Substitutions in a minibinder against human electron transfer flavoprotein beta subunit lysine methyltransferase

The target was human electron transfer flavoprotein beta subunit lysine methyltransferase, an enzyme that methylates the protein it is named for. The site was a surface of helices and loops, rich in tryptophan and tyrosine, with charged residues scattered among them.

Target sequence: AGSFLDPEIKAFLEENTEVTSSGSLTPEIQLRLLTPRCKFWWERADLWPHSDPYWAIYWPGGQALSRYLLDNPDVVRGKSVLDLGSGCGATAIAAKMSGASRILANDIDPIAGMAITLNCELNRLNPFPILIQNILNLEQDKWDLVVLGDMFYDEDLADSLHQWLKKCFWTYRTRVLIGDPGRPQFSGHSIQHHLHKVVEYSLLESTRQENSGLTTSTVWGFQP

Starting minibinder, 63 residues: MKYSTEELIDLMEYYVEKLKEAFKSGKDYKFSSFYERKIANYKKKLNLTDEEVDSIFEKVFKR

Co-folded model of the target and the binder:
């Protein structure tokens, strides 16, 4: 518990990320991100001294989910929420701001754990629990809501997620919301047969330019 | 730190190489969006045309 709270990692993140709330669908949320104004943005990835920092990007799927929860607090008010593949923690933070009673942020990267902690502090929130493990390998827990953004980028992972989400739904009637901007690995996956569109957001120009020209991001409900 | 035009092109080629590696593996797609994002920013910073970007991709994918 809290083993990811290394002071050297904290200092590194504080020195090498930008605190910003601009350029995203959620200006209410302050985040430490890796942006073009950061030195490491313009350098070779092998000069970054830690794991690749995908947690430092506010991906379009996470933006859509976060926006949706902020606009629709009844979705999480009083509910237990798992933020699967939390990354920068924005969706978990949005859930907390919107009144979730219990939150677990899950990511496999311990650096993400530090980032989530710092981002909670930026938003004047006490950190919620963070699990640094592959939760798909653990015994299922009961959740009112599972949210996941931008997680369909590998076919084996997508298959594992799909089966895991089916079990959550059938065992506990867990509600599932998926954020994705229409990536090929998501749009081409068999999970599509169980999805219905909840809301679609137009992305800001800066996000579009940095995400291969994707123009929208969608929140999907899951009904297997 | 300020990079010359040649250094920025070298960095762009580096990220195109990372994207090529991801395509060849078939499984390292988690950073394809990250690499594409980097490449798009180098294109913008260097003010490259689509043809110039295509030339860089052709050069790297030939290797």
């Amino acid at each position: 518990a809290g083993s990811f709270l290394d002071p050297e990692i904290k200092a590194f993140l504080e020195e090498n990320t930008e605190v910003t709330s601009s350029g995203s669908l959620t200006p209410e949320i302050q985040l430490r991100l890796l942006t073009p104004r950061c030195k490491f943005w313009w350098e070779r990835a092998d000069l970054w001294p830690h794991s690749d920092p995908y947690w430092a990007i506010y991906w379009p799927g996470g933006q859509a989910l976060s926006r949706y929860l902020l606009d629709n607090p009844d979705v999480v008010r009083g509910k237990s929420v798992l933020d699967l593949g939390s990354g920068c923690g924005a969706t978990a933070i949005a859930a907390k701001m919107s009144g979730a009673s219990r939150i677990l942020a899950n990511d496999i990267d311990p650096i993400a754990g530090m980032a989530i902690t710092l981002n909670c502090e930026l938003n004047r929130l006490n950190p919620f629990p963070i699990l640094i493990q592959n939760i798909l390998n653990l015994e299922q827990d009961k959740w009112d809501l599972v949210v996941l953004g931008d997680m369909f980028y590998d076919e084996d992972l997508a298959d594992s997620l799909h089966q895991w989400l089916k079990k959550c739904f059938w065992t506990y009637r867990t509600r599932v919301l998926i954020g994705d901007p229409g990536r090929p690995q998501f749009s081409g996956h068999s999970i599509q047969h169980h999805l219905h569109k909840v809301v679609e957001y137009s992305l800001l120009e800066s996000t579009r330019q940095e995400n291969s020209g994707l123009t929208t991001s969608t929140v999907w409900g899951f009904q297997p | 730190m300020k990079y010359s035009t040649e250094e920025l092109i070298d960095l762009m080629e580096y990220y195109v190489e990372k994207l090529k590696e991801a395509f060849k593996s078939g499984k390292d797609y988690k950073f394809s969006s990250f690499y594409e994002r980097k490449i798009a920013n180098y294109k913008k910073k260097l003010n490259l045309t689509d043809e110039e970007v295509d030339s860089i991709f052709e050069k790297v994918f030939k290797r």

All structures and binding effects here were computed rather than measured, so however believable, they remain predictions. A script chose the substitutions and made each variant from the running best, initially the starting design.

The first variant combined Y to H at position 29, K to R at position 38 and Y to F at position 42, all in the binder's second helix. Binder Y29 had rested against target Y153 and Q185, while K38 and Y42 lay on target W41 and W42 respectively, each hydrogen bonding to its tryptophan's backbone. Adding these substitutions was predicted to make binding no different, and they were dropped. The pose was too uncertain to show why.

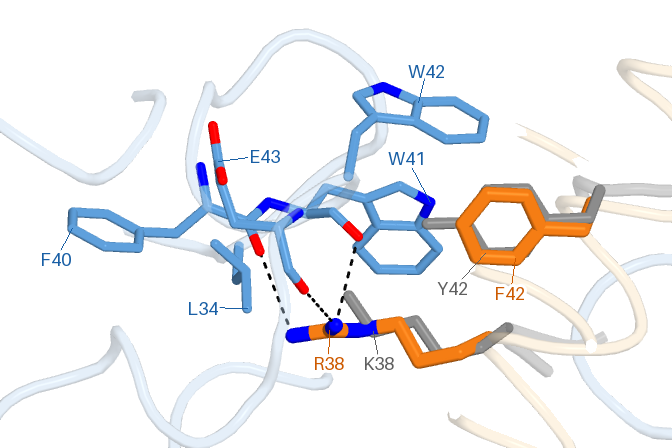
K to R at position 38 and Y to F at position 42 near target W41 and W42, with old side chains gray, new ones orange and target residues blue. Each close-up shows one of several predicted models, with close polar atoms joined by dashes; a bond that most other predictions lack is treated as absent in the text.

Next came L to A at position 11, in the first helix, and E to H at position 36, in the second. The leucine had grazed target W42, E43 and R44, and the glutamate target S212. Our model estimated that the pair did not change binding, so it was set aside. The alanine still brushed W42 and R44, and the histidine found no stable partner. Such light contacts probably left little to lose.

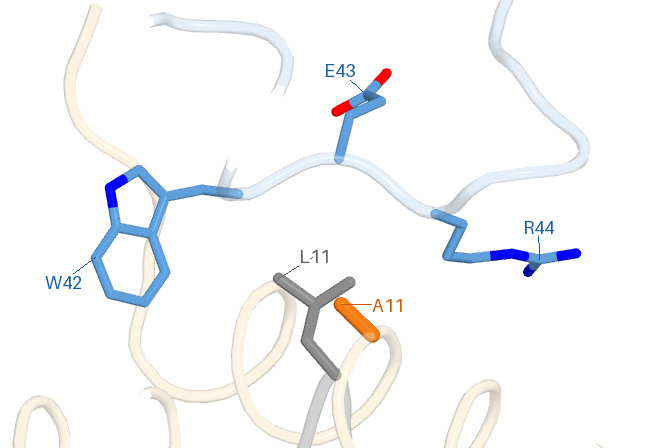
L to A at position 11, with target W42, E43 and R44.

Another variant paired Y to F at position 15 with K to Y at position 27. The first-helix tyrosine had leaned on target R44 and A45 and hydrogen bonded to the backbone of E43 and A45; the loop lysine had no lasting contact. With the running best as the baseline, predicted affinity stayed level, and neither was kept. Without a reliable pose, this only hinted that the hydroxyl at position 15 was dispensable.

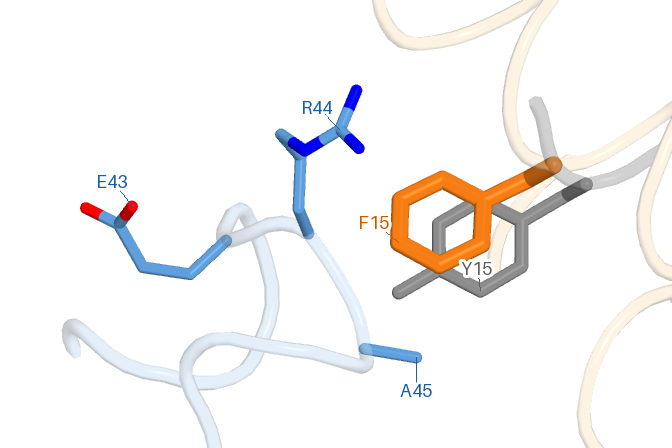
Y to F at position 15, with target E43, R44 and A45.

Y to S at position 3 replaced a ring in the binder's N-terminal loop that had lain against target W42. With serine, the binder was expected to bind less tightly, so tyrosine stayed. No dependable pose emerged, but a serine presumably could not cover the tryptophan as a large ring could.

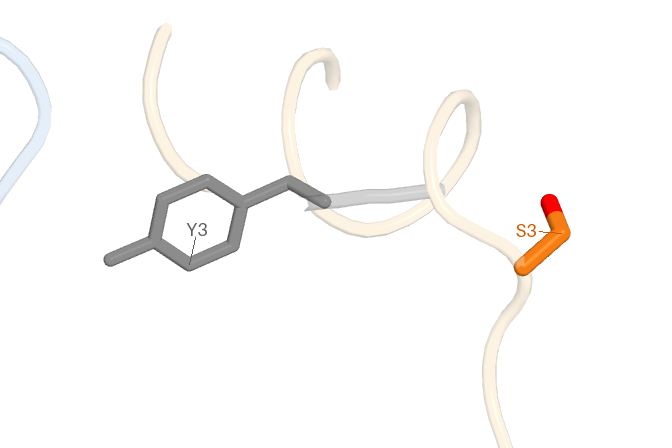
Y to S at position 3, with the old binder laid onto the new pose.

In the second helix, Y to E at position 29 came with N to S at position 41. The tyrosine had contacted target Y153 and Q185, and the asparagine target W41 and W42. Adding both was predicted to make binding tighter, and this became the running best. Binder E29 stayed against target Y153, now with a hydrogen bond between their backbones, while binder S41 touched both tryptophans and hydrogen bonded to W41. Either bond may have helped, but this variant could not separate them.

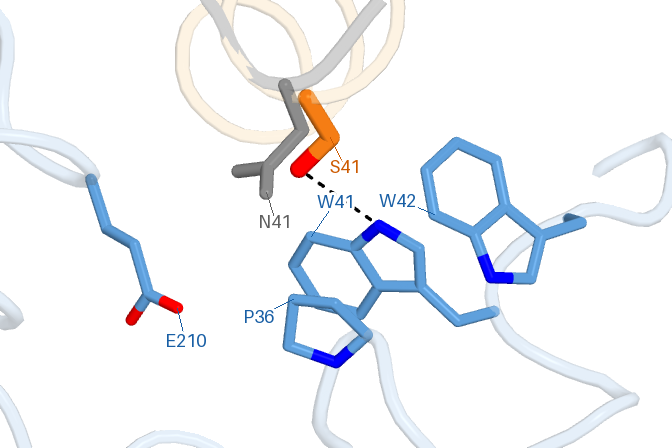
N to S at position 41, with target P36, W41, W42 and E210.

K to V at position 30 altered a second-helix residue nestled among target Y54, W59 and Y153. Our model estimated no change in binding, and lysine was retained. The valine kept both tyrosines, lost W59 and bonded to Y54 through its backbone. The pose also shifted, costing binder Y14 its hydrogen bonds to target A45 and D46, so gains and losses may have cancelled.

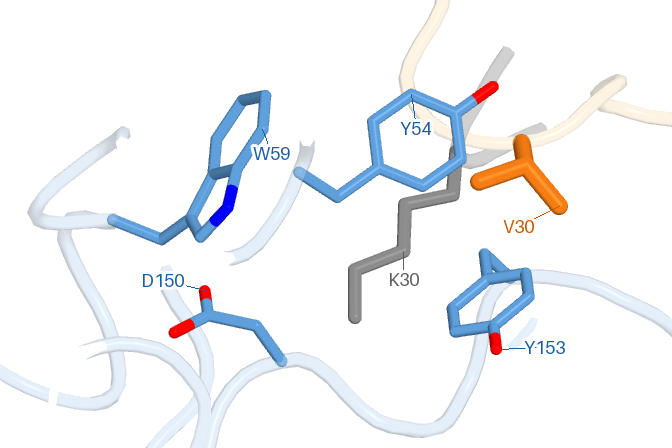
K to V at position 30, with target Y54, W59, D150 and Y153.

Y to M at position 42 exchanged the binder tyrosine that had covered target W42 and bonded to its backbone. Against the running best, this raised predicted affinity and was carried forward. Methionine gave up the hydrogen bond but stayed on W42, and binder Y3 and L11 settled against the same tryptophan. A flexible, nonpolar side chain probably let these neighbours close around the indole ring.

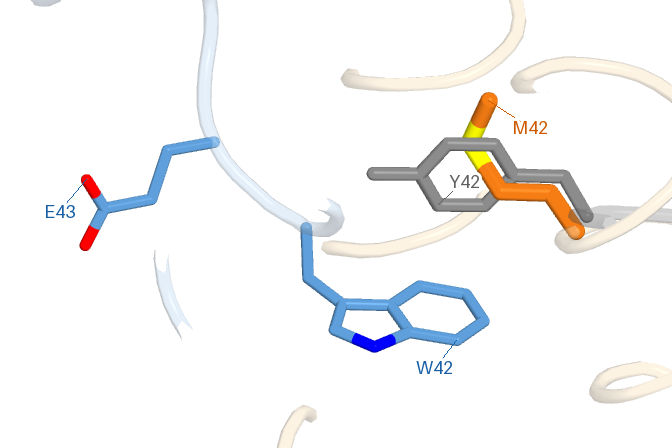
Y to M at position 42, with target W42 and E43.

Y to E at position 15 was then combined with D to W at position 28. The tyrosine had held target E43 through A45, and the loop aspartate had touched target Y153 and the like-charged D154. With these substitutions, the binder was expected to bind far less tightly, and both were discarded. The glutamate only skimmed target E43 and R44, while the tryptophan lay on target P184. Losing a ring and putting an acid near E43 was a plausible cause, though the bulky tryptophan may have shared the blame.

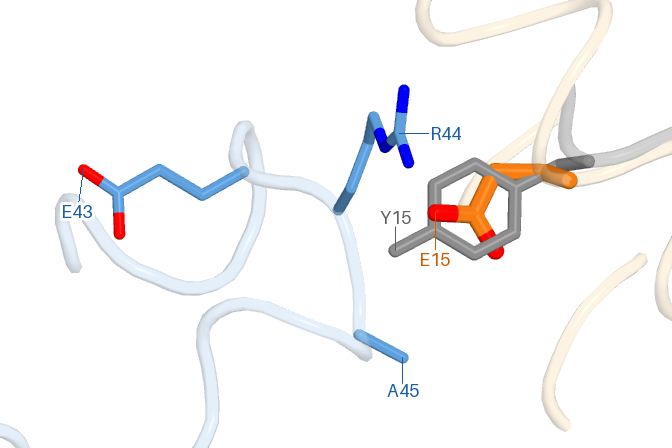
Y to E at position 15, with target E43, R44 and A45.

K to D at position 2 reversed the charge of a binder loop residue with no persistent target contact. Adding it was predicted to make no difference to binding, and it was not adopted. The aspartate also lacked a steady partner, which probably explained the indifference to charge.

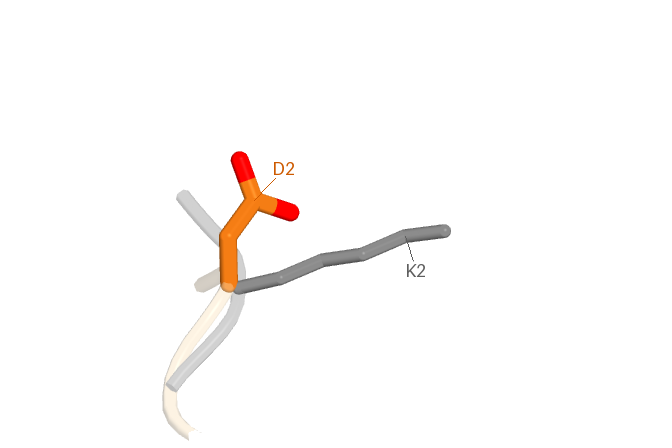
K to D at position 2 of the binder.

A to Q at position 40 and S to M at position 41 changed neighbours in the second helix. The alanine had no regular contact, whereas the serine touched target W41 and W42 and bonded to W41. Our model estimated that the pair greatly diminished binding, so the running best stood. Methionine reached target P36 and W41 without the hydrogen bond, and glutamine grazed target Q209 and S212. Further along, binder K30 lost target W59 and Y153, suggesting that extra bulk at one or both positions had unseated the helix.

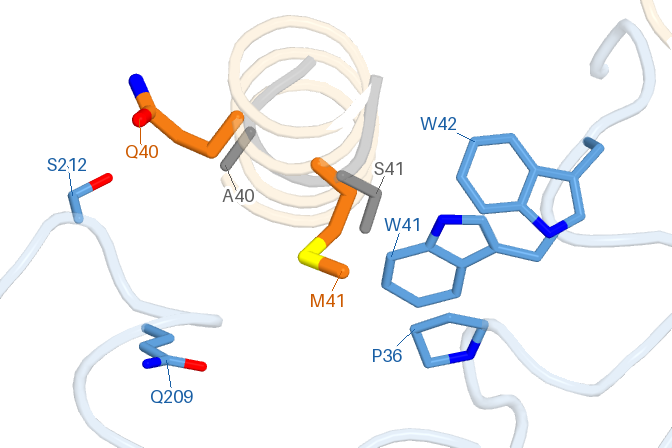
A to Q at position 40 and S to M at position 41, with target P36, W41, W42, Q209 and S212.

K to R at position 30 revisited the lysine among target Y54, W59 and Y153. Relative to the running best, computed affinity remained at baseline, and arginine was not taken up. It kept both tyrosines and hydrogen bonded to Y153 but let go of W59, apparently an even trade.

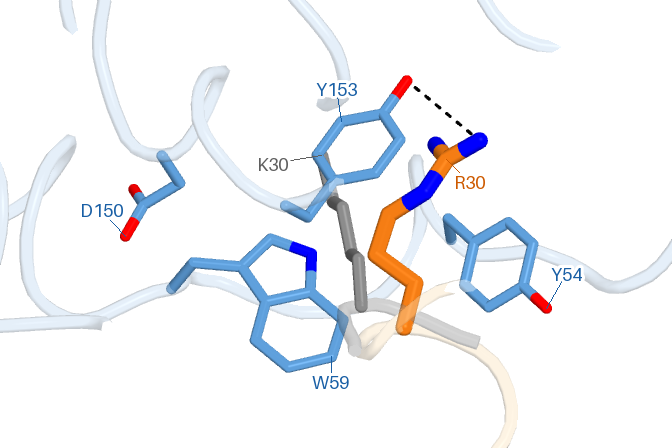
K to R at position 30, with target Y54, W59, D150 and Y153.

Three second-helix substitutions followed together: K to L at position 30, S to D at position 33 and K to R at position 38. Binder K30 had met the same three aromatics, S33 had touched target W59, and K38 had lain along target W41, bonding to its backbone. With all three, the binder was expected to bind more tightly, and it became the running best. Each new residue kept its predecessor's partners, although arginine lost the backbone bond. Leucine may have suited the aromatic cluster by removing a charge while, unlike valine, still reaching W59, but its contribution was not isolated.

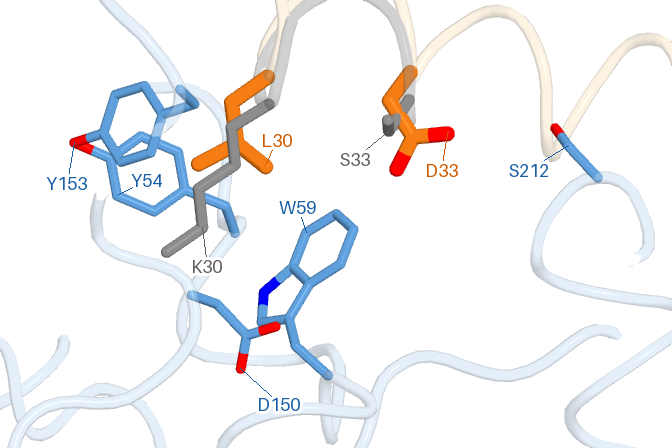
K to L at position 30 and S to D at position 33, with target Y54, W59, Y153 and S212.

F to L at position 31 removed a second-helix ring that had rested on target D52 and Y54. Adding this substitution was predicted to tighten binding, and it was kept. The leucine made only glancing contact with those residues, so its own contacts did not explain the gain. However, binder E29 now touched target Q185 and bonded to its backbone, and binder L30 reached target R183. The smaller side chain perhaps let this end of the helix sit more snugly.

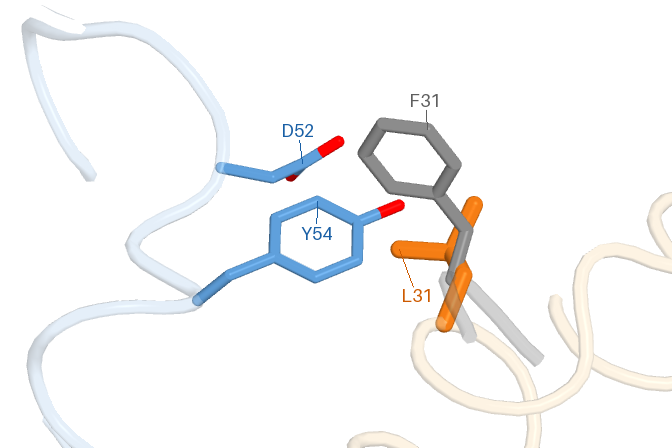
F to L at position 31, with target D52 and Y54.

S to A at position 41 removed just the hydroxyl from the serine that bonded to target W41 and touched W42. Our model estimated that this diminished binding, so serine remained. Alanine held on to W42 alone, and binder D33 lost a hydrogen bond to target S212. Taken with the asparagine and methionine variants, this suggested that the position needed both small size and a hydrogen-bonding group.

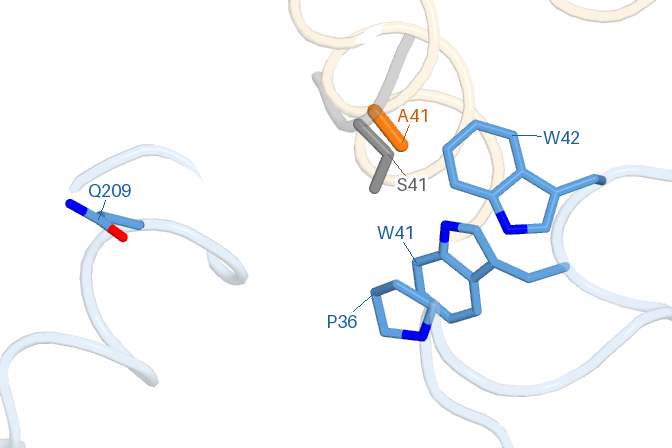
S to A at position 41, with target P36, W41, W42 and Q209.

K to Y at position 44 replaced a second-helix lysine that by then only brushed target Q209. Compared with the running best, predicted affinity was unchanged, and lysine stayed. The tyrosine met Q209 just as lightly, probably because the position lay at the rim of the interface.

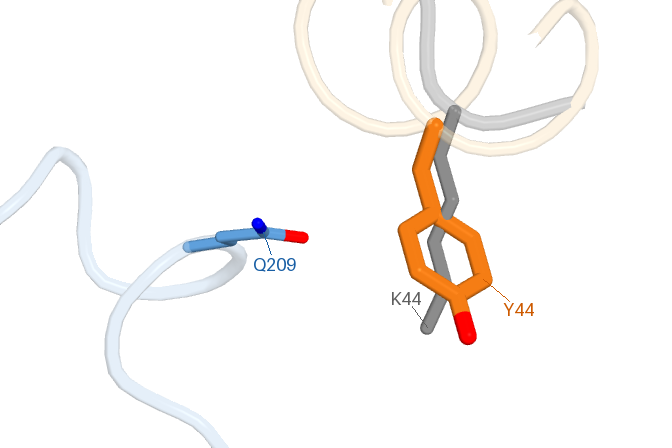
K to Y at position 44, with target Q209.

The best design overall was the variant that introduced L31. It differed from the start in carrying E29, L30, L31, D33, R38, S41 and M42, and was predicted to bind far better, with a confidently modelled interface.

Final sequence: MKYSTEELIDLMEYYVEKLKEAFKSGKDELLSDFYERRIASMKKKLNLTDEEVDSIFEKVFKR

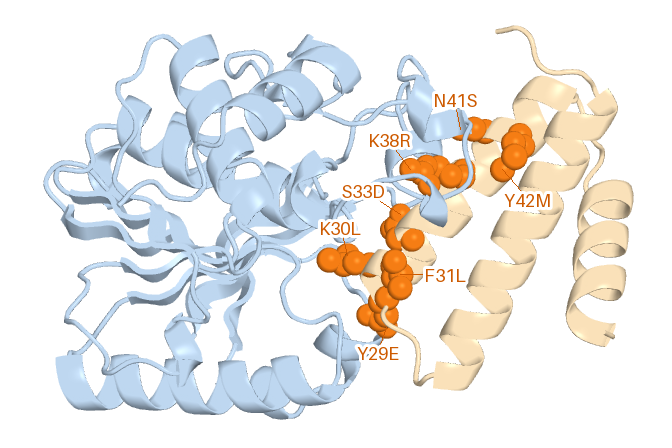
The final complex, with the target pale blue, the binder pale orange and side chains that differ from the start as orange spheres.

The predictions favored a binder that covered two aromatic patches on the target. Around target W41 and W42, they preferred a small hydrogen-bonding serine at binder position 41, a flexible nonpolar methionine at 42 and a tyrosine at 3. Around target Y54, W59 and Y153, they favored leucine over phenylalanine at binder position 31, alongside E29, L30 and D33, although those three, like R38, were tested only in combinations. Binder F34 and R37 also lay on target W59, and binder Y14 and Y15 held the target backbone around A45; of these, only Y15 was varied, and it seemed to need a ring. The predictions argued against shrinking binder Y3 to serine or removing the hydroxyl at 41 and, on the evidence of paired substitutions, against added bulk at 40 and 41 or an acid at 15 with tryptophan at 28.